The binder covers a stretch of helices and an adjoining strand on the phage gp6-like head-tail connector protein from Betaproteobacteria. It is a nanobody of 119 residues. Structures and effects on binding all come from computation, not experiment.

Target: MPLISMDLALAHLRAESGDEDILIRLYADAAVQAVCDYTERQFYPDQAQLDAAMLAGTAGDAPKVATASVLAAALLMLGHLYANREDTVVGVSVAELPMGAKSLLSSYRVGMGA

Starting nanobody: QVQLQESGGGLVQAGGSLRLSCAASGSTSSIITYGWYRQAPGKLRELVAAIKSDGSTGYADSVKGRFTISRDNAKNTVYLQMNSLKAEDTAVYYCNAIATLRGLFLSYWGQGTQVTVSS

A model of the two together, with the target as the first chain:
Amino acid sequence: MPLISMDLALAHLRAESGDEDILIRLYADAAVQAVCDYTERQFYPDQAQLDAAMLAGTAGDAPKVATASVLAAALLMLGHLYANREDTVVGVSVAELPMGAKSLLSSYRVGMGA
Amino acid sequence: QVQLQESGGGLVQAGGSLRLSCAASGSTSSIITYGWYRQAPGKLRELVAAIKSDGSTGYADSVKGRFTISRDNAKNTVYLQMNSLKAEDTAVYYCNAIATLRGLFLSYWGQGTQVTVSS
């Protein structure tokens, strides 16, 4: 089960289900991965999914159940990607976690206790 | 860096098929998703198919049942099999790769390959 459900993604973006669903799903998953990369850990939506990943040996680095702050940070990144989705940059484009998202994740970067 | 090269475009009759290829080179291990976008003249670029590193796929409603995205990990190549082609599928098709690194979202684009569907 993804950390950001499609219903949650649509609600956050104030978007309706439609032609952009594939893009919104892609951006939501990429936003979560960006948060995981920034914090150097893998987040799970609940304990049952974390436990299953641990049992399967697929839990990744420093696995944890996502807090509300982690979820909020991922949603901010989703919003950022979606707002800029019509950028026509050729070659490569780069987007950074918004300052609000970095603020929400600060405890995971300071002290890097993993 | 990642470089993407599309091939396989061309002129095809309606109802026909084409297979597009996207060869990826460079630092490909960080890629989490490949996608095929298309852009018809005067229209915005739209995502039509995506494949994640775990093999799961997604499709735009306009191409479901007609298009299939796949990848060959050994060749670092992503494919788009396009069947039952229609005039509205005429567009430049772009390969895209998404990577995340240290909180950055990186999006790489090929130069595109033209697909023209004639009646």

Numbering is sequential along each chain and follows no antibody scheme. At the outset, the binder's CDR1, CDR2 and framework meet the target's helical face from Ile22 to Gln33. CDR3 crosses that helix and, with the framework residue after it, runs along the target's Gly91 to Leu97, making backbone hydrogen bonds. Every swap is in the binder, and each variant is built on and compared with the incumbent, the best design so far.

We begin with lysine in place of Gly103, a CDR3 residue whose backbone hydrogen-bonds to that of the target's Leu97. Predicted engagement falls sharply relative to the incumbent, and the variant has no reliable placement on the target. The loop may need glycine's small size or backbone freedom here.

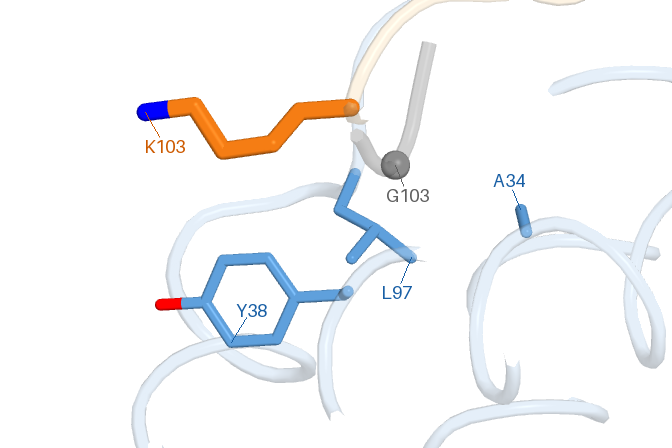
Lysine in place of Gly103 near the target's Ala34, Tyr38 and Leu97, with the old side chain gray, the new one orange and target residues blue, as in all close-ups. Here and below, any dashes link polar atoms that lie close in one sampled model; the text follows the consensus of the predictions, so the two can differ.

Next comes histidine in place of Thr33, which rests on the target's Leu26 from CDR1. The swap makes the modelled interaction weaker. Histidine still touches Leu26, and the binder's Ala50 gains contact with that leucine while its Ile98 loses it. The larger ring probably disturbs the packing there.

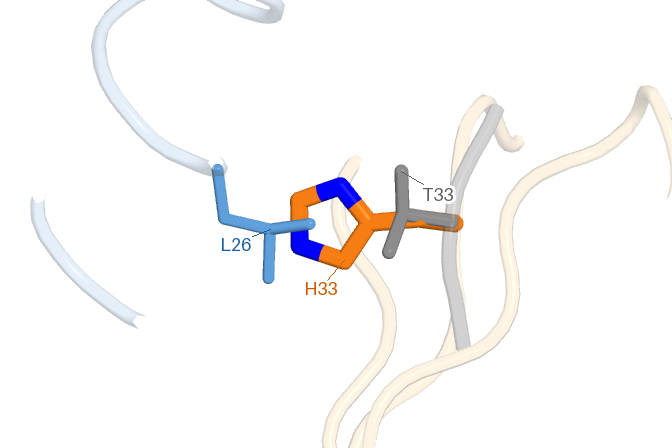
Histidine in place of Thr33, with the target's Leu26.

Now try leucine in place of Phe105. This CDR3 ring lies against the target's Tyr27, Ala30, Met77, Leu81 and Ala95, and its backbone hydrogen-bonds to Ala95. The computed change in binding is a large increase, and the variant becomes the incumbent.

Leucine keeps the backbone bond and the contacts with Ala30, Met77 and Leu81, trading packing on Tyr27 and Ala95 for Ala34. The binder's Arg102 and Gly103 now bond through their backbones to the target's Asp37, with Gly103 letting go of Leu97. The binder's Thr100 leaves Ala34 and leans on Asp37 instead of hydrogen-bonding to it. A smaller, branched side chain seems to fit this hydrophobic pocket better, letting the loop resettle.

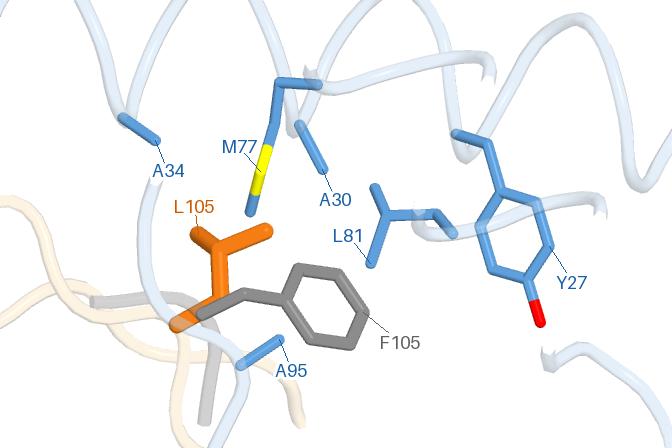
Leucine in place of Phe105, among the target's Tyr27, Ala30, Ala34, Met77, Leu81 and Ala95.

Consider tyrosine in place of Gly103, whose backbone now bonds to the target's Asp37. With this swap, the predicted interaction is undermined. The ring reaches the target's Asp37, Tyr38 and Glu96, and the binder's Tyr37 meets Leu23. However, the binder's Arg102 loses its bond to Asp37, its Thr100 leaves Gln33, and its Lys52 stops packing on Asp29. Like lysine, tyrosine may be too bulky for this turn.

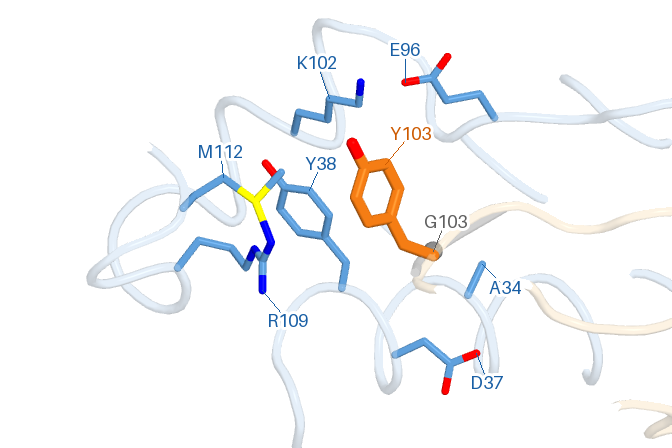
Tyrosine in place of Gly103, with the target's Ala34, Asp37, Tyr38, Glu96, Lys102 and Arg109.

Another variant has proline in place of Ile98, which sits early in CDR3 against the target's Leu26. This is predicted to be highly detrimental to binding, and no dependable complex emerges. Proline restricts the backbone and lacks an amide hydrogen, so it may distort the base of the loop.

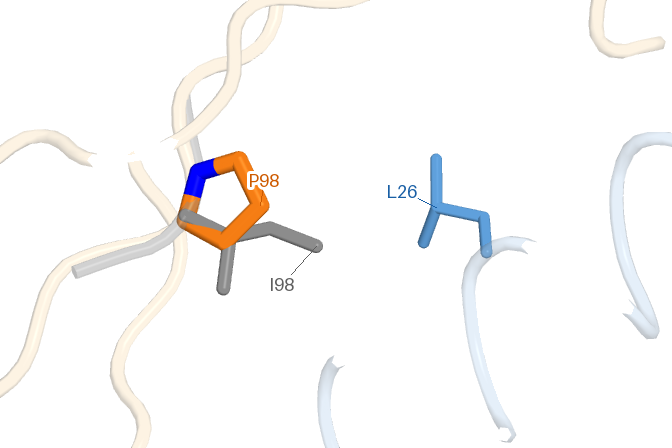
Proline in place of Ile98, laid onto the earlier design's pose beside the target's Leu26.

Two swaps come together: aspartate in place of Lys52 and phenylalanine in place of Leu105. The CDR2 lysine forms a salt bridge with the target's Asp29, and the leucine occupies the pocket by Met77 and Leu81. The pair yields a much looser predicted binder, whose position on the target is uncertain. Aspartate could repel Asp29, and phenylalanine undoes an earlier gain, but their shares cannot be separated.

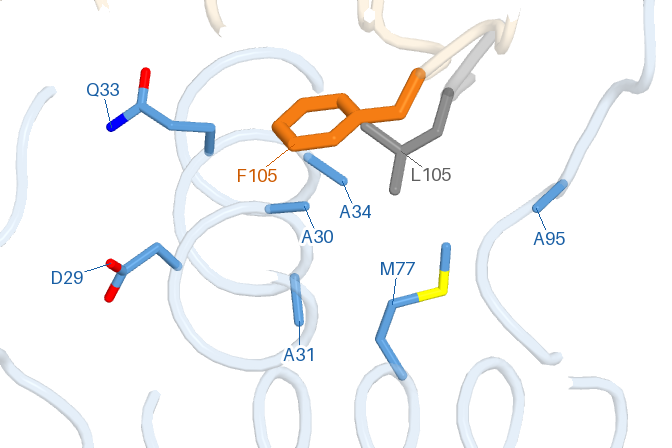
Phenylalanine in place of Leu105, laid onto the earlier design's pose near the target's Asp29, Ala30, Gln33, Ala34, Met77 and Ala95.

Take alanine in place of Gly58, a CDR2 residue that only grazes the target's Ile22. Modelled engagement is reduced. The new methyl group packs against Ile22, while the binder's Lys52 loses its packing on Asp29. A small shift of CDR2 is possible, though the contacts do not clearly explain the loss.

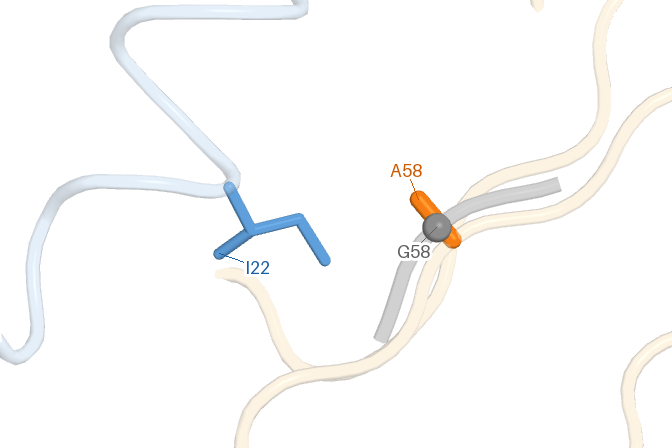
Alanine in place of Gly58, with the target's Ile22.

Then comes arginine in place of Leu105, which touches the target's Ala30, Ala34, Met77 and Leu81. It makes the computed interaction far weaker, leaving no trustworthy binding arrangement. Burying a long, charged side chain among nonpolar neighbours is probably too costly.

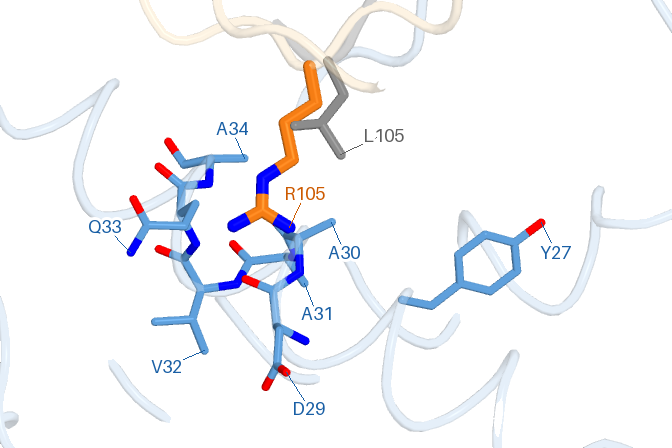
Arginine in place of Leu105, laid onto the earlier design's pose along the target's helix from Tyr27 to Ala34.

At the end of CDR3 we try tryptophan in place of Tyr108, which lies on the target's Val92. The expected change in binding is a decrease. Tryptophan stays on Val92 and the binder's Thr100 regains Ala34, but its Leu105 loses Ala34 and Met77, and its Gly103 loses the bond to Asp37. The larger ring appears to shift the loop, loosening leucine's fit in the pocket.

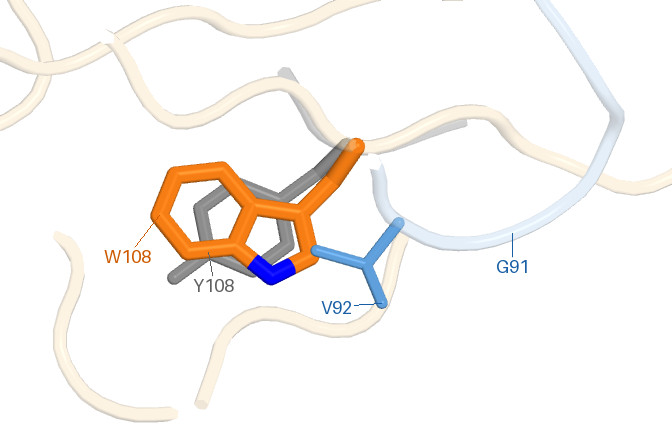
Tryptophan in place of Tyr108, with the target's Gly91 and Val92.

Back in CDR2, consider tyrosine in place of Lys52, the salt-bridge partner of the target's Asp29. The swap reinforces the predicted interaction, and this variant takes over as incumbent. Tyrosine packs against the target's Arg25 and Leu26 and hydrogen-bonds to the backbone of Ile22. The binder's Ser53 now bonds to Asp29 through both backbone and side chain, and touches Gln33. An exposed salt bridge is often worth little, so ring packing and a new partner for Asp29 plausibly outweigh it.

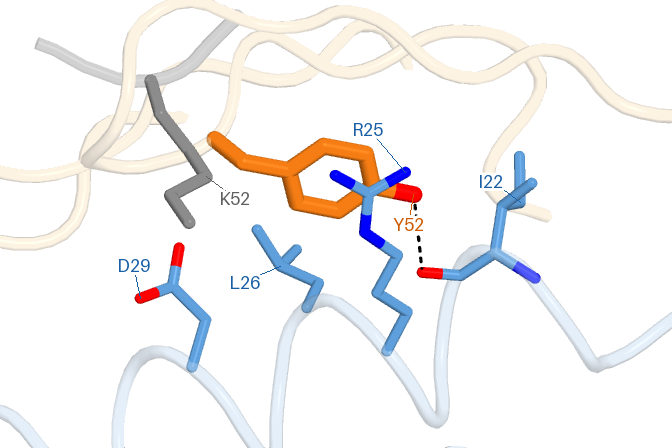
Tyrosine in place of Lys52, with the target's Ile22, Arg25, Leu26 and Asp29.

The next variant combines phenylalanine in place of Leu101 with serine in place of Arg102. In the incumbent's CDR3, the leucine brushes the target's Asp37 and the arginine's backbone bonds to it. The pair is likely neutral for predicted binding, so the incumbent stays. Both new residues merely skim Asp37, suggesting that the lost bond matters little, unless the swaps offset each other.

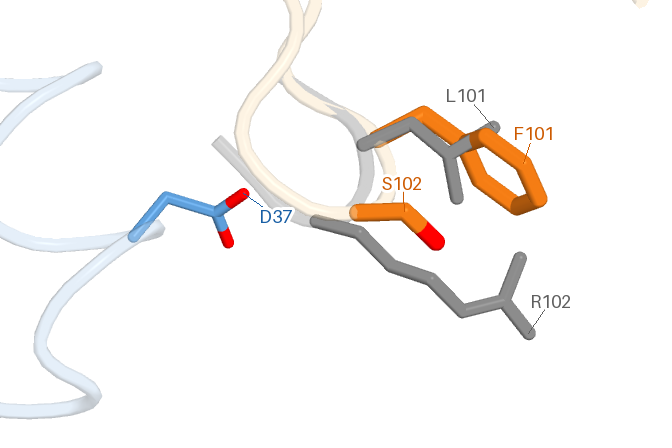
Phenylalanine in place of Leu101 and serine in place of Arg102, with the target's Asp37.

A single swap follows, isoleucine in place of Leu101, at the same glancing contact with the target's Asp37. It yields a binder computed to be about equivalent to the incumbent. Isoleucine hardly reaches Asp37 either, so the change in branching probably goes unfelt.

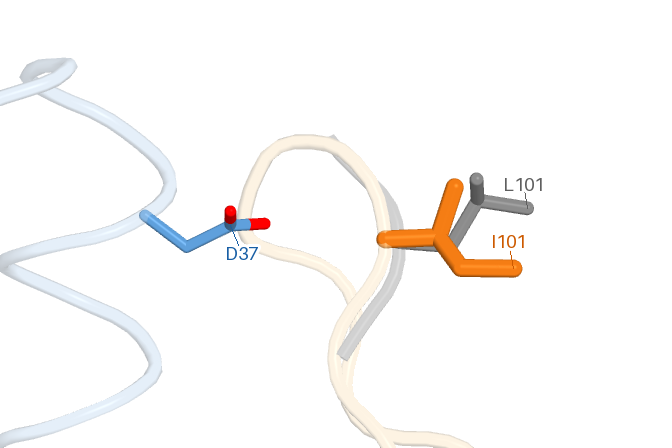
Isoleucine in place of Leu101, with the target's Asp37.

Now pair lysine in place of Ile32 with serine in place of Tyr52. The CDR1 isoleucine rests on the target's Ala30 and Gln33, while the tyrosine contacts Ile22, Arg25 and Leu26. Predicted engagement drops steeply, and the complex cannot be modelled with confidence. Losing the ring or bringing a charge beside Ala30 could be responsible, as could both.

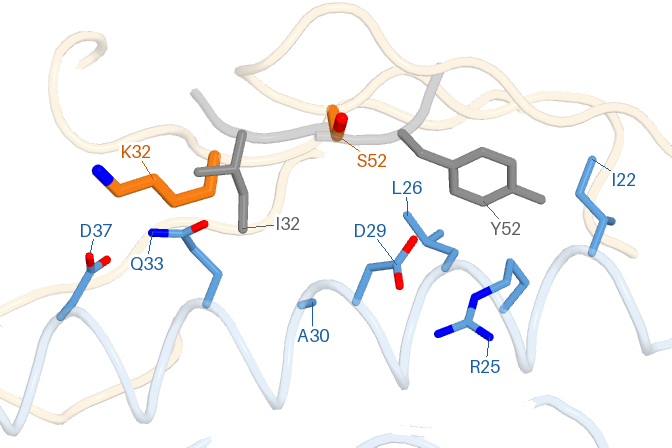
Lysine in place of Ile32 and serine in place of Tyr52, with the target's Ile22, Arg25, Leu26, Asp29, Ala30, Gln33 and Asp37.

Returning to CDR3, we put histidine in place of Leu101, which scarcely meets the target's Asp37. The modelled interaction is neither stronger nor weaker. Histidine remains just as peripheral, and the binder's Trp109 loses a contact with the target's Val89 at no evident cost. Position 101 seems to offer the target little, whether polar or nonpolar.

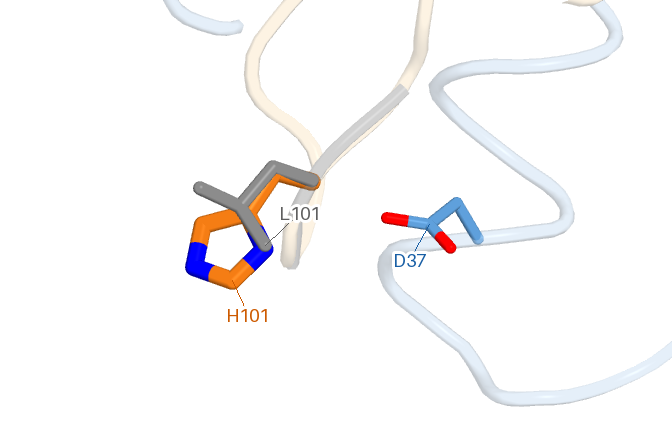
Histidine in place of Leu101, with the target's Asp37.

Next is leucine in place of Ile32, which touches the target's Ala30 and Gln33. The computed change in binding is essentially none. Leucine keeps Gln33 and gives up Ala30, suggesting that a similar hydrophobic side chain suffices.

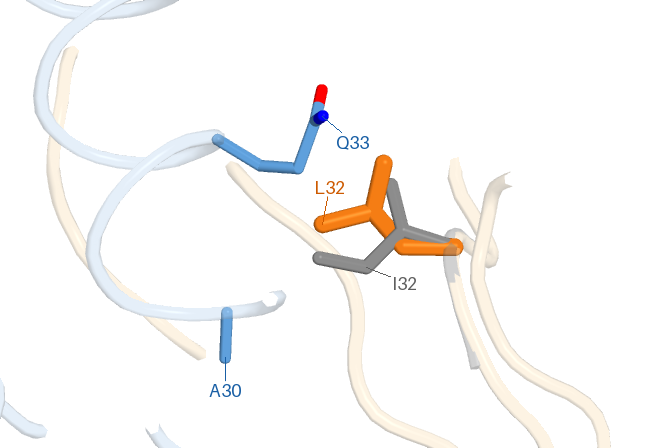
Leucine in place of Ile32, with the target's Ala30 and Gln33.

Along the target's strand, a variant carries tyrosine in place of Leu104 and leucine in place of Ser107. The binder's Leu104 lies on the target's Val94 and Glu96, and its Ser107 pairs backbones with Ser93. With these swaps the predicted interaction is reinforced, and both pass into the new incumbent.

The new residues keep the same partners. Elsewhere, the binder's Arg102 gains packing on the target's Tyr38 and Glu40 and a salt bridge to Glu40, while its Tyr52 and Gly103 lose their bonds to Ile22 and Asp37, respectively. The swaps may steady the strand pairing or reposition the loop, but neither can be credited alone.

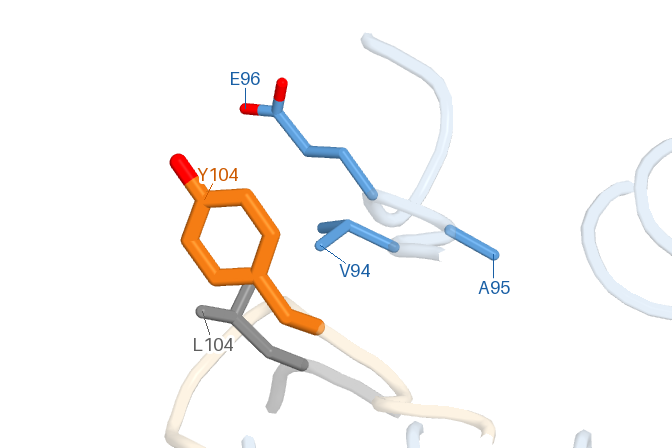
Tyrosine in place of Leu104, with the target's Val94, Ala95 and Glu96.

Consider asparagine in place of Arg102. Besides contacting the target's Asp37, Tyr38 and Glu40, this arginine sits near the like charge of the target's Arg109. The swap is expected to be neutral for binding, and the incumbent stays. Asparagine keeps the backbone bond to Asp37 and hydrogen-bonds to Arg109. The binder's Arg45 meets Val89, and its Tyr52 regains the bond to Ile22. These gains, with the repulsion removed, may balance the lost salt bridge and packing.

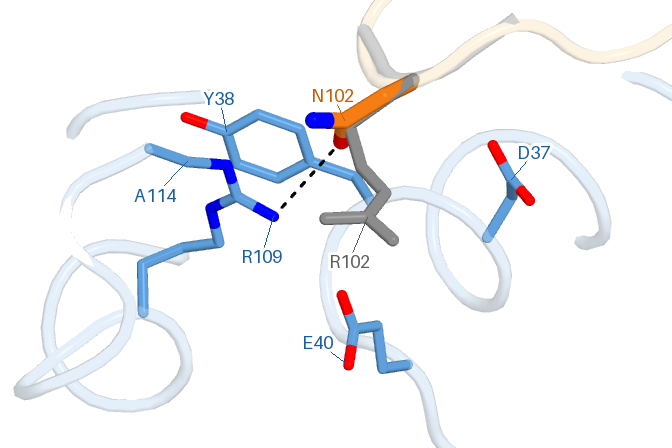
Asparagine in place of Arg102, with the target's Asp37, Tyr38, Glu40, Arg109 and Ala114.

The best design overall carries tyrosine in place of Lys52, tyrosine in place of Leu104, leucine in place of Phe105 and leucine in place of Ser107. Its interface is modelled with confidence, and it is predicted to bind far better than the start.

Final nanobody: QVQLQESGGGLVQAGGSLRLSCAASGSTSSIITYGWYRQAPGKLRELVAAIYSDGSTGYADSVKGRFTISRDNAKNTVYLQMNSLKAEDTAVYYCNAIATLRGYLLLYWGQGTQVTVSS

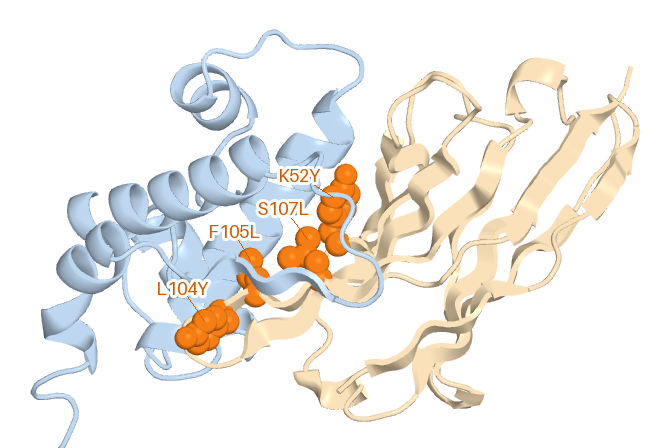
The whole final complex, with the target pale blue, the binder pale orange and the side chains that differ from the start as orange spheres.

On this target, the predictions favor leucine at binder position 105, in the pocket formed by the target's Ala30, Ala34, Met77 and Leu81, over a larger ring or a charge. On the helical face, they favor tyrosine at binder position 52 against the target's Arg25 and Leu26, with the neighbouring Ser53 bonding to Asp29. The binder's Thr33 and Ile98 are worth keeping against Leu26, and either isoleucine or leucine serves at 32.

Along the target's strand, the favored design keeps its backbone hydrogen bonds, with the binder's Tyr104 and Leu107 taken as a pair. Binder positions 101 and 102 tolerate the replacements tried. The predictions argue against replacing the binder's glycines at 58 and 103, against proline at 98, and against larger side chains at 33 and 108, even when the new residue touches the target.